Building a nanobody interface on a DUF6265 protein

A glutamate sits on a strand of this target, its charged side chain lying among tyrosines and other bulky residues. It belongs to the binding site on a DUF6265 domain-containing protein from an Ignavibacteria bacterium, and the binder is a nanobody. The structures and binding effects that follow, however plausible, are computed predictions and have not been measured.

Target sequence: MAEIIIILAKLLGVWEGIQGSGIYHEEWRRLSNNLLEGRAYMVKKGEIINPENLKIVIEDDEVYYVADVSHNEAPVRFRMTSFSETILVFENPSHDFPQKITYDLAEEGWLKAVIEAEREGKIRKVEFRLKKTD

Starting nanobody: QVQLQESGGGLVQAGGSLRLSCAASGSFMPILEDGWYRQAPGKQRELLASIFSDDDTDYADSVKDRFTISRDNAKNTVYLQINSLKPEDTAVYYCNSLQFYFITSGKQYWGQGTQVTVSS

Predicted starting complex, target first:
């Protein structure tokens, strides 16, 4: 439990990176020892596109990544399946894409995020490389 | 939201060719993968071709010598060139786009389908 709180502290802050023709933004802040609140969005041609509210919650010895992907859909929950000092892995096998989210915080000032799923018998991955900003 | 519209289907004689188009409209997010599928009556839908965000392509073995997927990003359109058509290629052809809004929210969009009928 305390180890999870420490690794989650590395995620705190504001992160951004080029993704396709836009800039992806992800922000995390701690509301309590059991709750991080996040926000994700794209900026394209000066406009914010599809902001999403995120949470990381600790419930009964489990950790969940929770995404509210639209006001017309139920939130999507990904259970933490593994972690290290610098790596967080969240999974939801029932989701169409992604089924797995990996955050890699090993490089100072960088957040590498990999999302992936099995599609038609093959693993498909997308990588986000985000730099910490102030 | 994203809407996909297929076109280019129709009746064609065996040995003929068609070019299917899939035009995307609505809010456009980074594309993870676009694909073409088909479904014949009483059969499961099968994946024919995929084109990925890096323009890599993949094909089902049954069609790889006859079908070609391509994309025009300026027109938000994906194409499937289908050559050397056989009666067994008769099916409804669907396009699919996997797009993401955020790291956690890839979403698949399906077109309504276009009928391809190959006669002897």

Numbering runs sequentially along each chain, without an antibody numbering scheme. The glutamate is target Glu52, which the nanobody reaches with its CDR3 loop. CDR1 and CDR2 meet another patch, including target Phe97, Arg119, Lys122 and Arg124. Each mutant is compared with the parent sequence, the best design up to that point. Mutated residues are always the binder's, and the partners they contact are the target's.

Tyr101Asn/Thr104Lys, in CDR3, is predicted to bind more weakly. In the parent, Tyr101 rests on target Asn50, while Thr104 hydrogen-bonds to Glu52 and fits against Tyr65, Ala67, Phe78 and Ile101. The mutant cannot be placed reliably, so its contacts are unknown. A long, charged lysine may be too much for threonine's niche, but either mutation could be responsible. The parent stays.

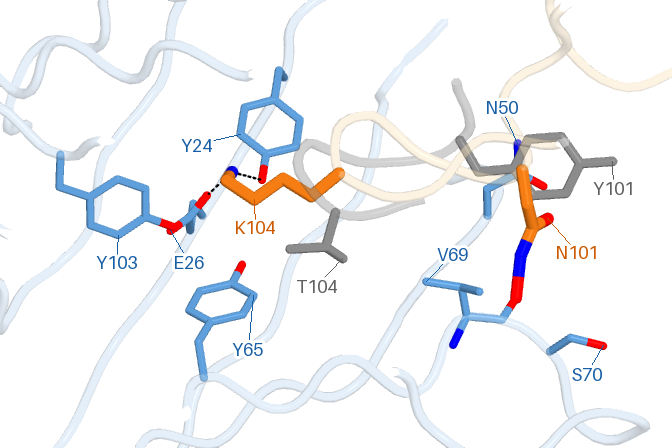
Tyr101Asn/Thr104Lys in an uncertain pose near target Asn50, Tyr65 and Val69, with old side chains gray, new ones orange and target residues blue. The close-ups each come from a single predicted structure, whose polar contacts are dashed; the description keeps to bonds found in a majority of the models.

Asp58Asn, in CDR2, leaves computed binding about the same. The salt bridge to target Lys122 goes, and the neutral asparagine only grazes Glu120. Binder Asp56 now pairs with Lys122, which may make up for the loss. The mutation is not kept.

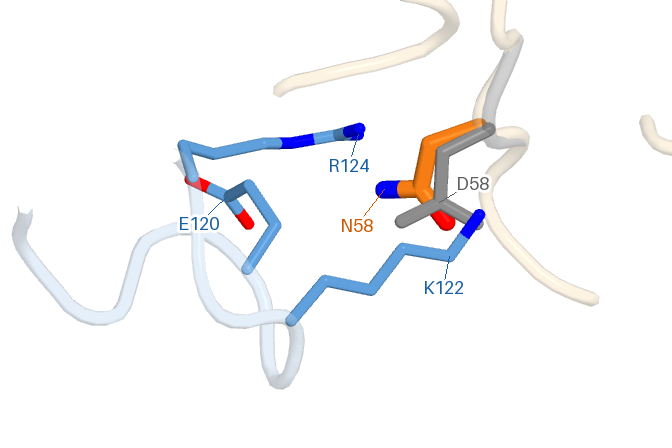
Asp58Asn near target Glu120, Lys122 and Arg124, with the old binder overlaid on the new pose.

Leu32Gly/Thr104Ala is predicted to be harmless, with no clear benefit. CDR1 gives up the packing of Leu32 on target Phe97 and Val126, and alanine at 104 retains only Phe78. New contacts, including binder Ile31 against target Gln19 and Met42, may compensate. The parent is unchanged.

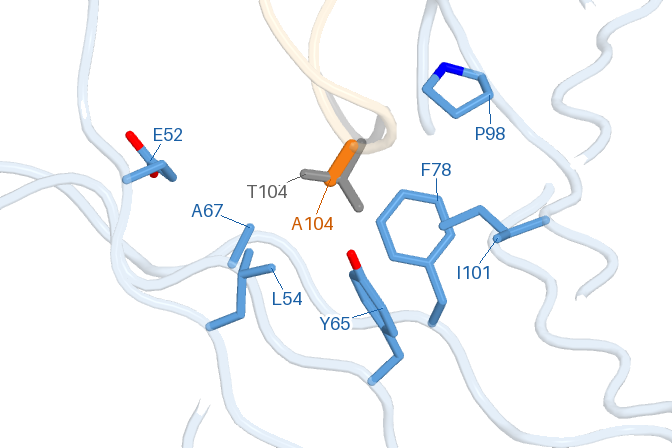
Thr104Ala beside target Glu52, Tyr65 and Phe78.

With Phe52Tyr in CDR2, predicted binding hardly moves. Both rings lie against target Arg124, and the added hydroxyl finds no hydrogen-bond partner on the target. Phenylalanine is retained.

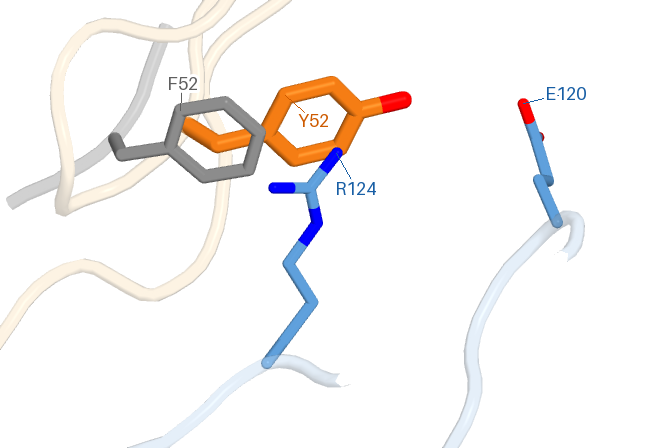
Phe52Tyr beside target Glu120 and Arg124.

Phe102Gly/Ile103Lys, in CDR3, is predicted to bind more tightly. Glycine surrenders the ring's packing around target Asn50, Pro51 and Glu52. Lysine keeps most of isoleucine's nonpolar partners, namely Tyr24, Ala113, Ile115 and Phe128. It adds a salt bridge to Glu26, hydrogen bonds to target Tyr65 and Tyr103, and a bond from its backbone to Glu52.

A lysine is a greasy stalk with a charged tip, which seems to suit a hydrophobic pocket that also offers an acid and two hydroxyls. Glycine may help the loop settle, since binder Tyr101 gains contacts with target Pro51 and Val69. The two effects cannot be separated, and the pair becomes the parent sequence.

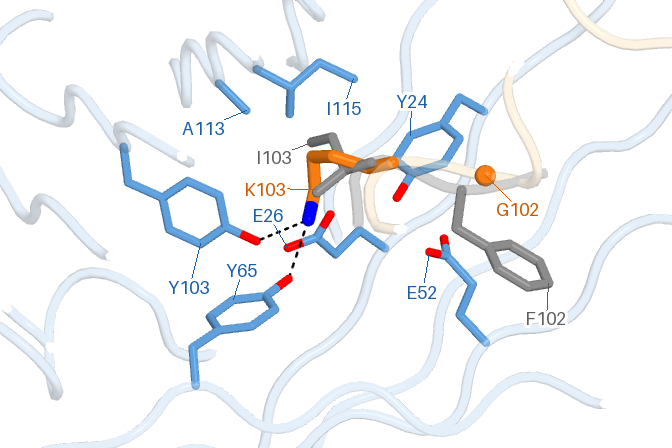
Phe102Gly/Ile103Lys with target Tyr24, Glu26, Glu52, Tyr65 and Tyr103.

For Phe28Leu/Lys103Tyr, computed binding goes down. Position 28 in CDR1 bonds to target Lys44 through its backbone, and leucine preserves this. Tyrosine packs widely in the pocket, reaching Leu130, but loses the Glu26 salt bridge and the hydrogen bonds to both target tyrosines. That loss is the likelier cause, although it is not isolated. Neither mutation is kept.

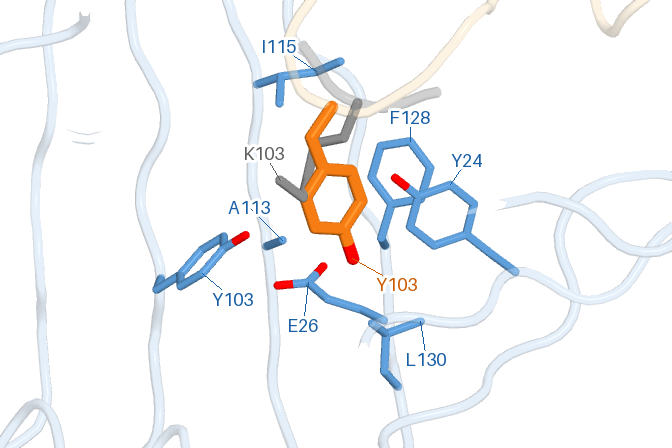
Lys103Tyr among target Tyr24, Glu26, Tyr103, Phe128 and Leu130.

Asp56Ser, in CDR2, makes little difference to predicted binding. In this parent the aspartate pairs with target Lys122 and Arg124, whereas serine makes no lasting contact. Binder Glu33 picks up Arg124, suggesting again that the acids here can cover for one another. Asp56 remains.

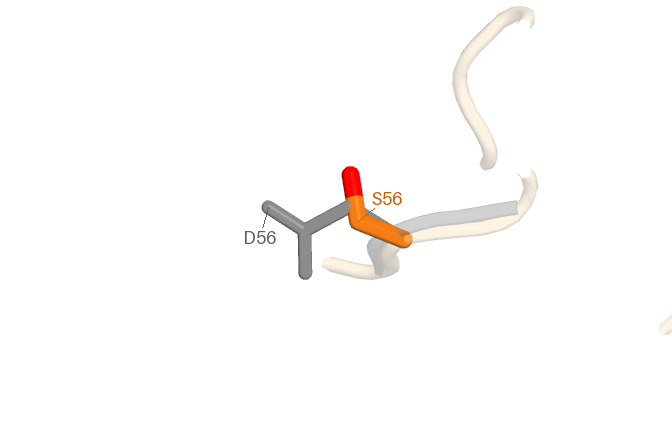
Asp56Ser, with the old binder overlaid on the new pose and no target residue near enough to draw.

Phe52Trp/Thr104Ser is a better predicted binder. The larger CDR2 ring keeps target Arg124 and extends to Phe97 and Arg119, and a broad aromatic face is a good partner for arginine's flat charged group. Serine sheds threonine's packing on Glu52, Tyr65 and Ala67, yet preserves the hydrogen bonds to Glu52 and His95. The tryptophan's reach is a plausible source of the gain, but neither mutation is tested alone. Both are carried forward.

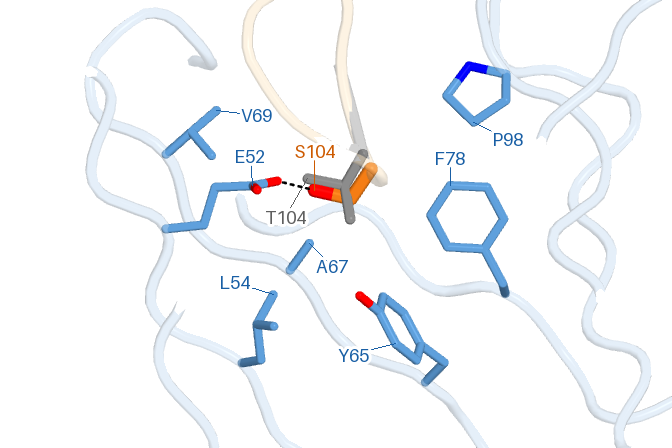
Thr104Ser beside target Glu52, Tyr65, Ala67 and Phe78.

Gly102Lys, in CDR3, is predicted to be harmful. Where glycine only brushes the target, lysine packs on Asn50, Glu52 and Val69 and hydrogen-bonds to the backbone of Pro51 and Val69. However, binder Tyr101 loses its own bond to Pro51. A side chain here may compete with its neighbor or restrict the loop's shape, so extra contacts need not help. Glycine stays.

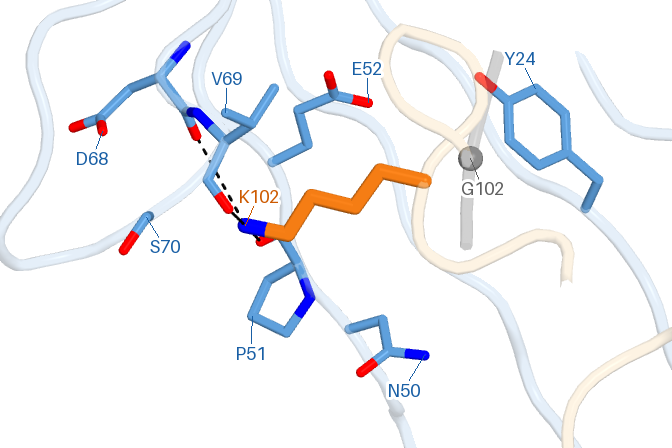
Gly102Lys near target Asn50, Pro51, Glu52 and Val69.

Ser104Val gives a poorer predicted binder. Valine packs against target Tyr65, Ala67, Phe78 and Ile101, but serine's hydrogen bonds to Glu52 and His95 disappear, including those from the backbone. Alanine was tolerated in an earlier double mutant, before the loop had these backbone bonds. In the present loop, packing apparently cannot replace the polar network, and serine is retained.

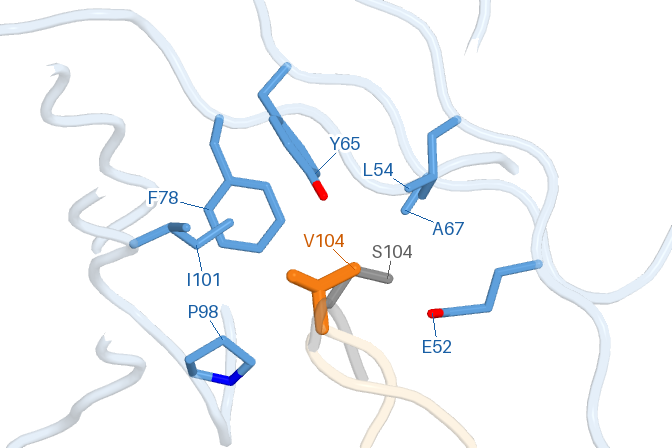
Ser104Val among target Glu52, Tyr65, Ala67, Phe78 and Ile101.

Glu33His/Lys103Trp is predicted to bind far more weakly. It removes two charges that form salt bridges in the parent, CDR1 Glu33 with target Arg119 and CDR3 Lys103 with Glu26. No reliable binding geometry emerges. Tryptophan may also be too bulky for the pocket, but the blame cannot be divided. The parent stands.

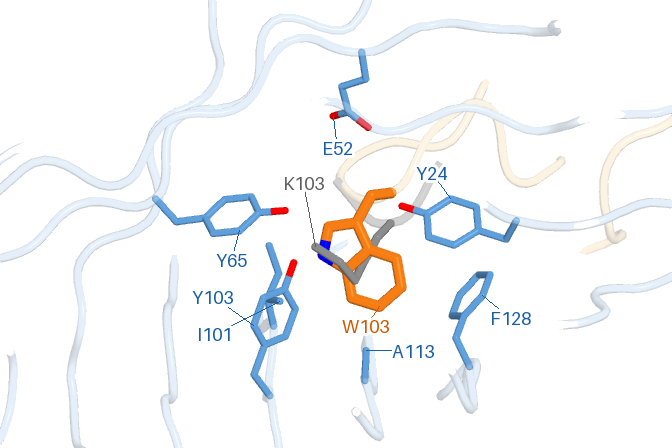
Lys103Trp in an uncertain pose near target Tyr24, Glu52, Tyr65 and Tyr103.

With Phe100Leu in CDR3, computed binding goes up. Leucine keeps target Gln19 and Phe128 and lets go of Met42, while binder Ser105 gains packing on Val69. A smaller hydrophobic group may let the loop seat more comfortably, though the contacts offer no clear explanation. Leu100 joins the parent sequence.

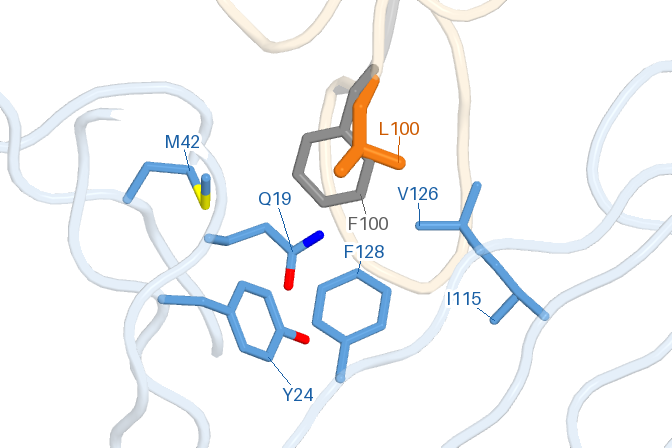
Phe100Leu near target Gln19, Met42 and Phe128.

Asp58Arg/Gly102Glu is a much poorer predicted binder. Asp58 in CDR2 has salt bridges to target Lys122 and Arg124. Arginine loses both and puts a positive charge near Arg124, despite bonding to the Glu120 backbone. In CDR3, the new glutamate sits close to target Glu52, and binder Tyr101 again loses its bond to Pro51. Repulsion at both places probably contributes, and both mutations are discarded.

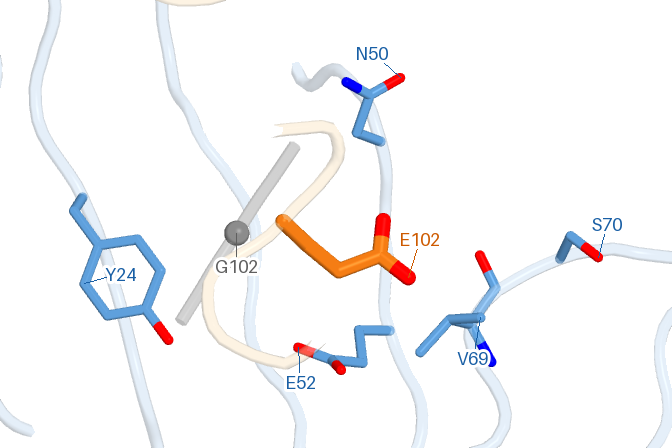
Gly102Glu near target Asn50, Glu52 and Val69.

Met29Asp/Ser53Lys is predicted to be helpful. In CDR1, methionine's packing on target Met42 gives way to a hydrogen bond from aspartate to Asn50. In CDR2, serine has no stable partner, and lysine only skims Lys125 and Val126. The hydrogen bond is the more visible gain, but that does not establish it as the cause. This mutant becomes the parent sequence.

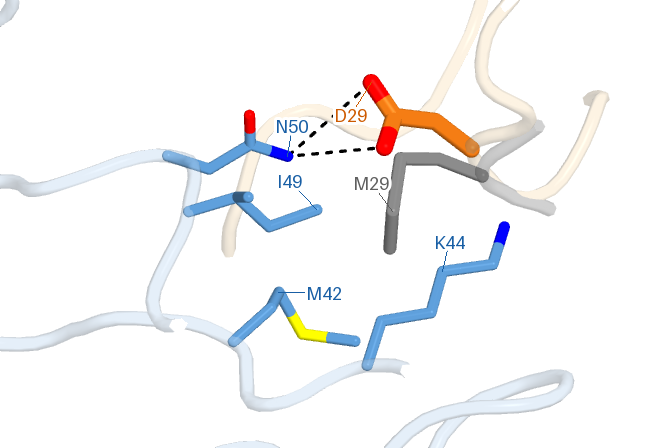
Met29Asp near target Met42, Lys44 and Asn50.

Computed binding goes down with Ser105Gly/Lys107Arg, both in CDR3. Serine packs on target Val69 and hydrogen-bonds to His71, and glycine does neither. Arginine lies against His71 just as lysine does. Losing the serine side chain, perhaps with added loop flexibility, is the likelier explanation. The parent is kept.

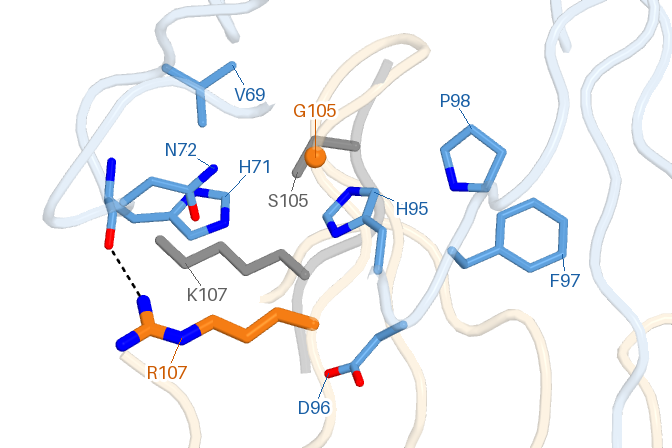
Ser105Gly/Lys107Arg beside target Val69, His71, His95 and Phe97.

Tyr101Val, in CDR3, is predicted to bind about as well as the parent. Tyrosine hydrogen-bonds to target Asn50 and Pro51 and also packs on Glu52, Val69 and His71, while valine just brushes Asn50 and Val69. Binder Leu100 gains Phe97 and Ile115, but the contacts do not really explain why so large a loss costs so little. Tyr101 stays.

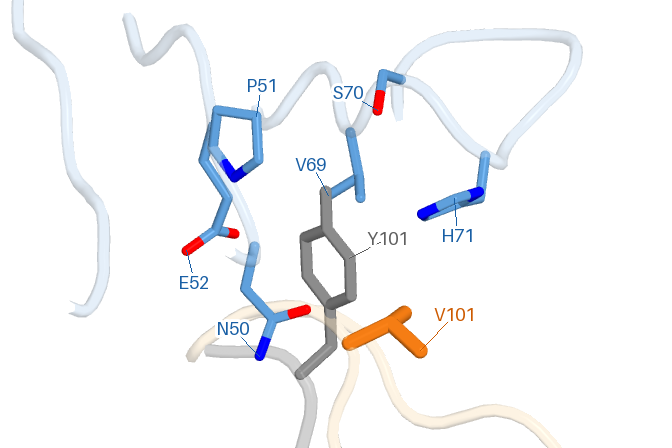
Tyr101Val near target Asn50, Pro51, Val69 and His71.

The best design overall carries Met29Asp/Phe52Trp/Ser53Lys/Phe100Leu/Phe102Gly/Ile103Lys/Thr104Ser. It is predicted to bind far more tightly than the starting nanobody, and its interface is modelled with confidence.

Final nanobody: QVQLQESGGGLVQAGGSLRLSCAASGSFDPILEDGWYRQAPGKQRELLASIWKDDDTDYADSVKDRFTISRDNAKNTVYLQINSLKPEDTAVYYCNSLQLYGKSSGKQYWGQGTQVTVSS

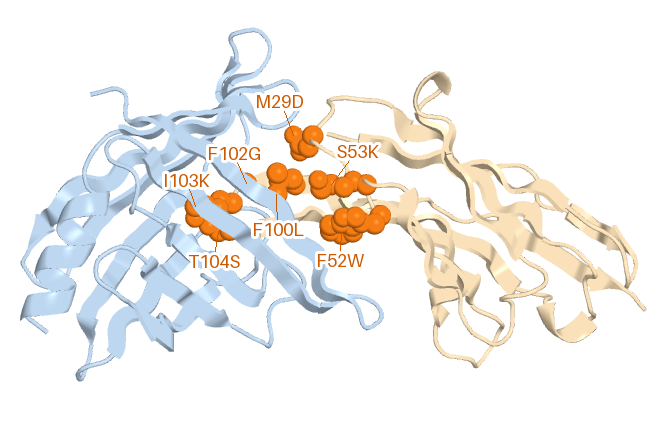
The final complex, with the target pale blue, the binder pale orange and side chains that differ from the start as orange spheres.

The predictions favor a CDR3 that combines packing with well-placed polar groups. At binder position 103 they favor lysine, its stalk against target Tyr24, Ile115 and Phe128 and its tip meeting Glu26, Tyr65 and Tyr103. Around it they favor leucine at 100, glycine at 102, and serines at 104 and 105 that hydrogen-bond to target Glu52 and His71. Position 101 tolerates valine despite tyrosine's many contacts.

Outside CDR3, the favored design has tryptophan at 52 against target Phe97 and Arg124, aspartate at 29 bonding to Asn50, and acids at 33, 56 and 58 facing Arg119, Lys122 and Arg124. Either CDR2 acid can be neutralized alone at little predicted cost. The predictions argue against long charged side chains at 102, valine or lysine at 104, aromatic rings or glycine in place of Lys103 and Ser105 respectively, and a positive charge at 58. Of these warnings, only lysine at 102 and valine at 104 rest on single mutations, and the others are inferred from pairs.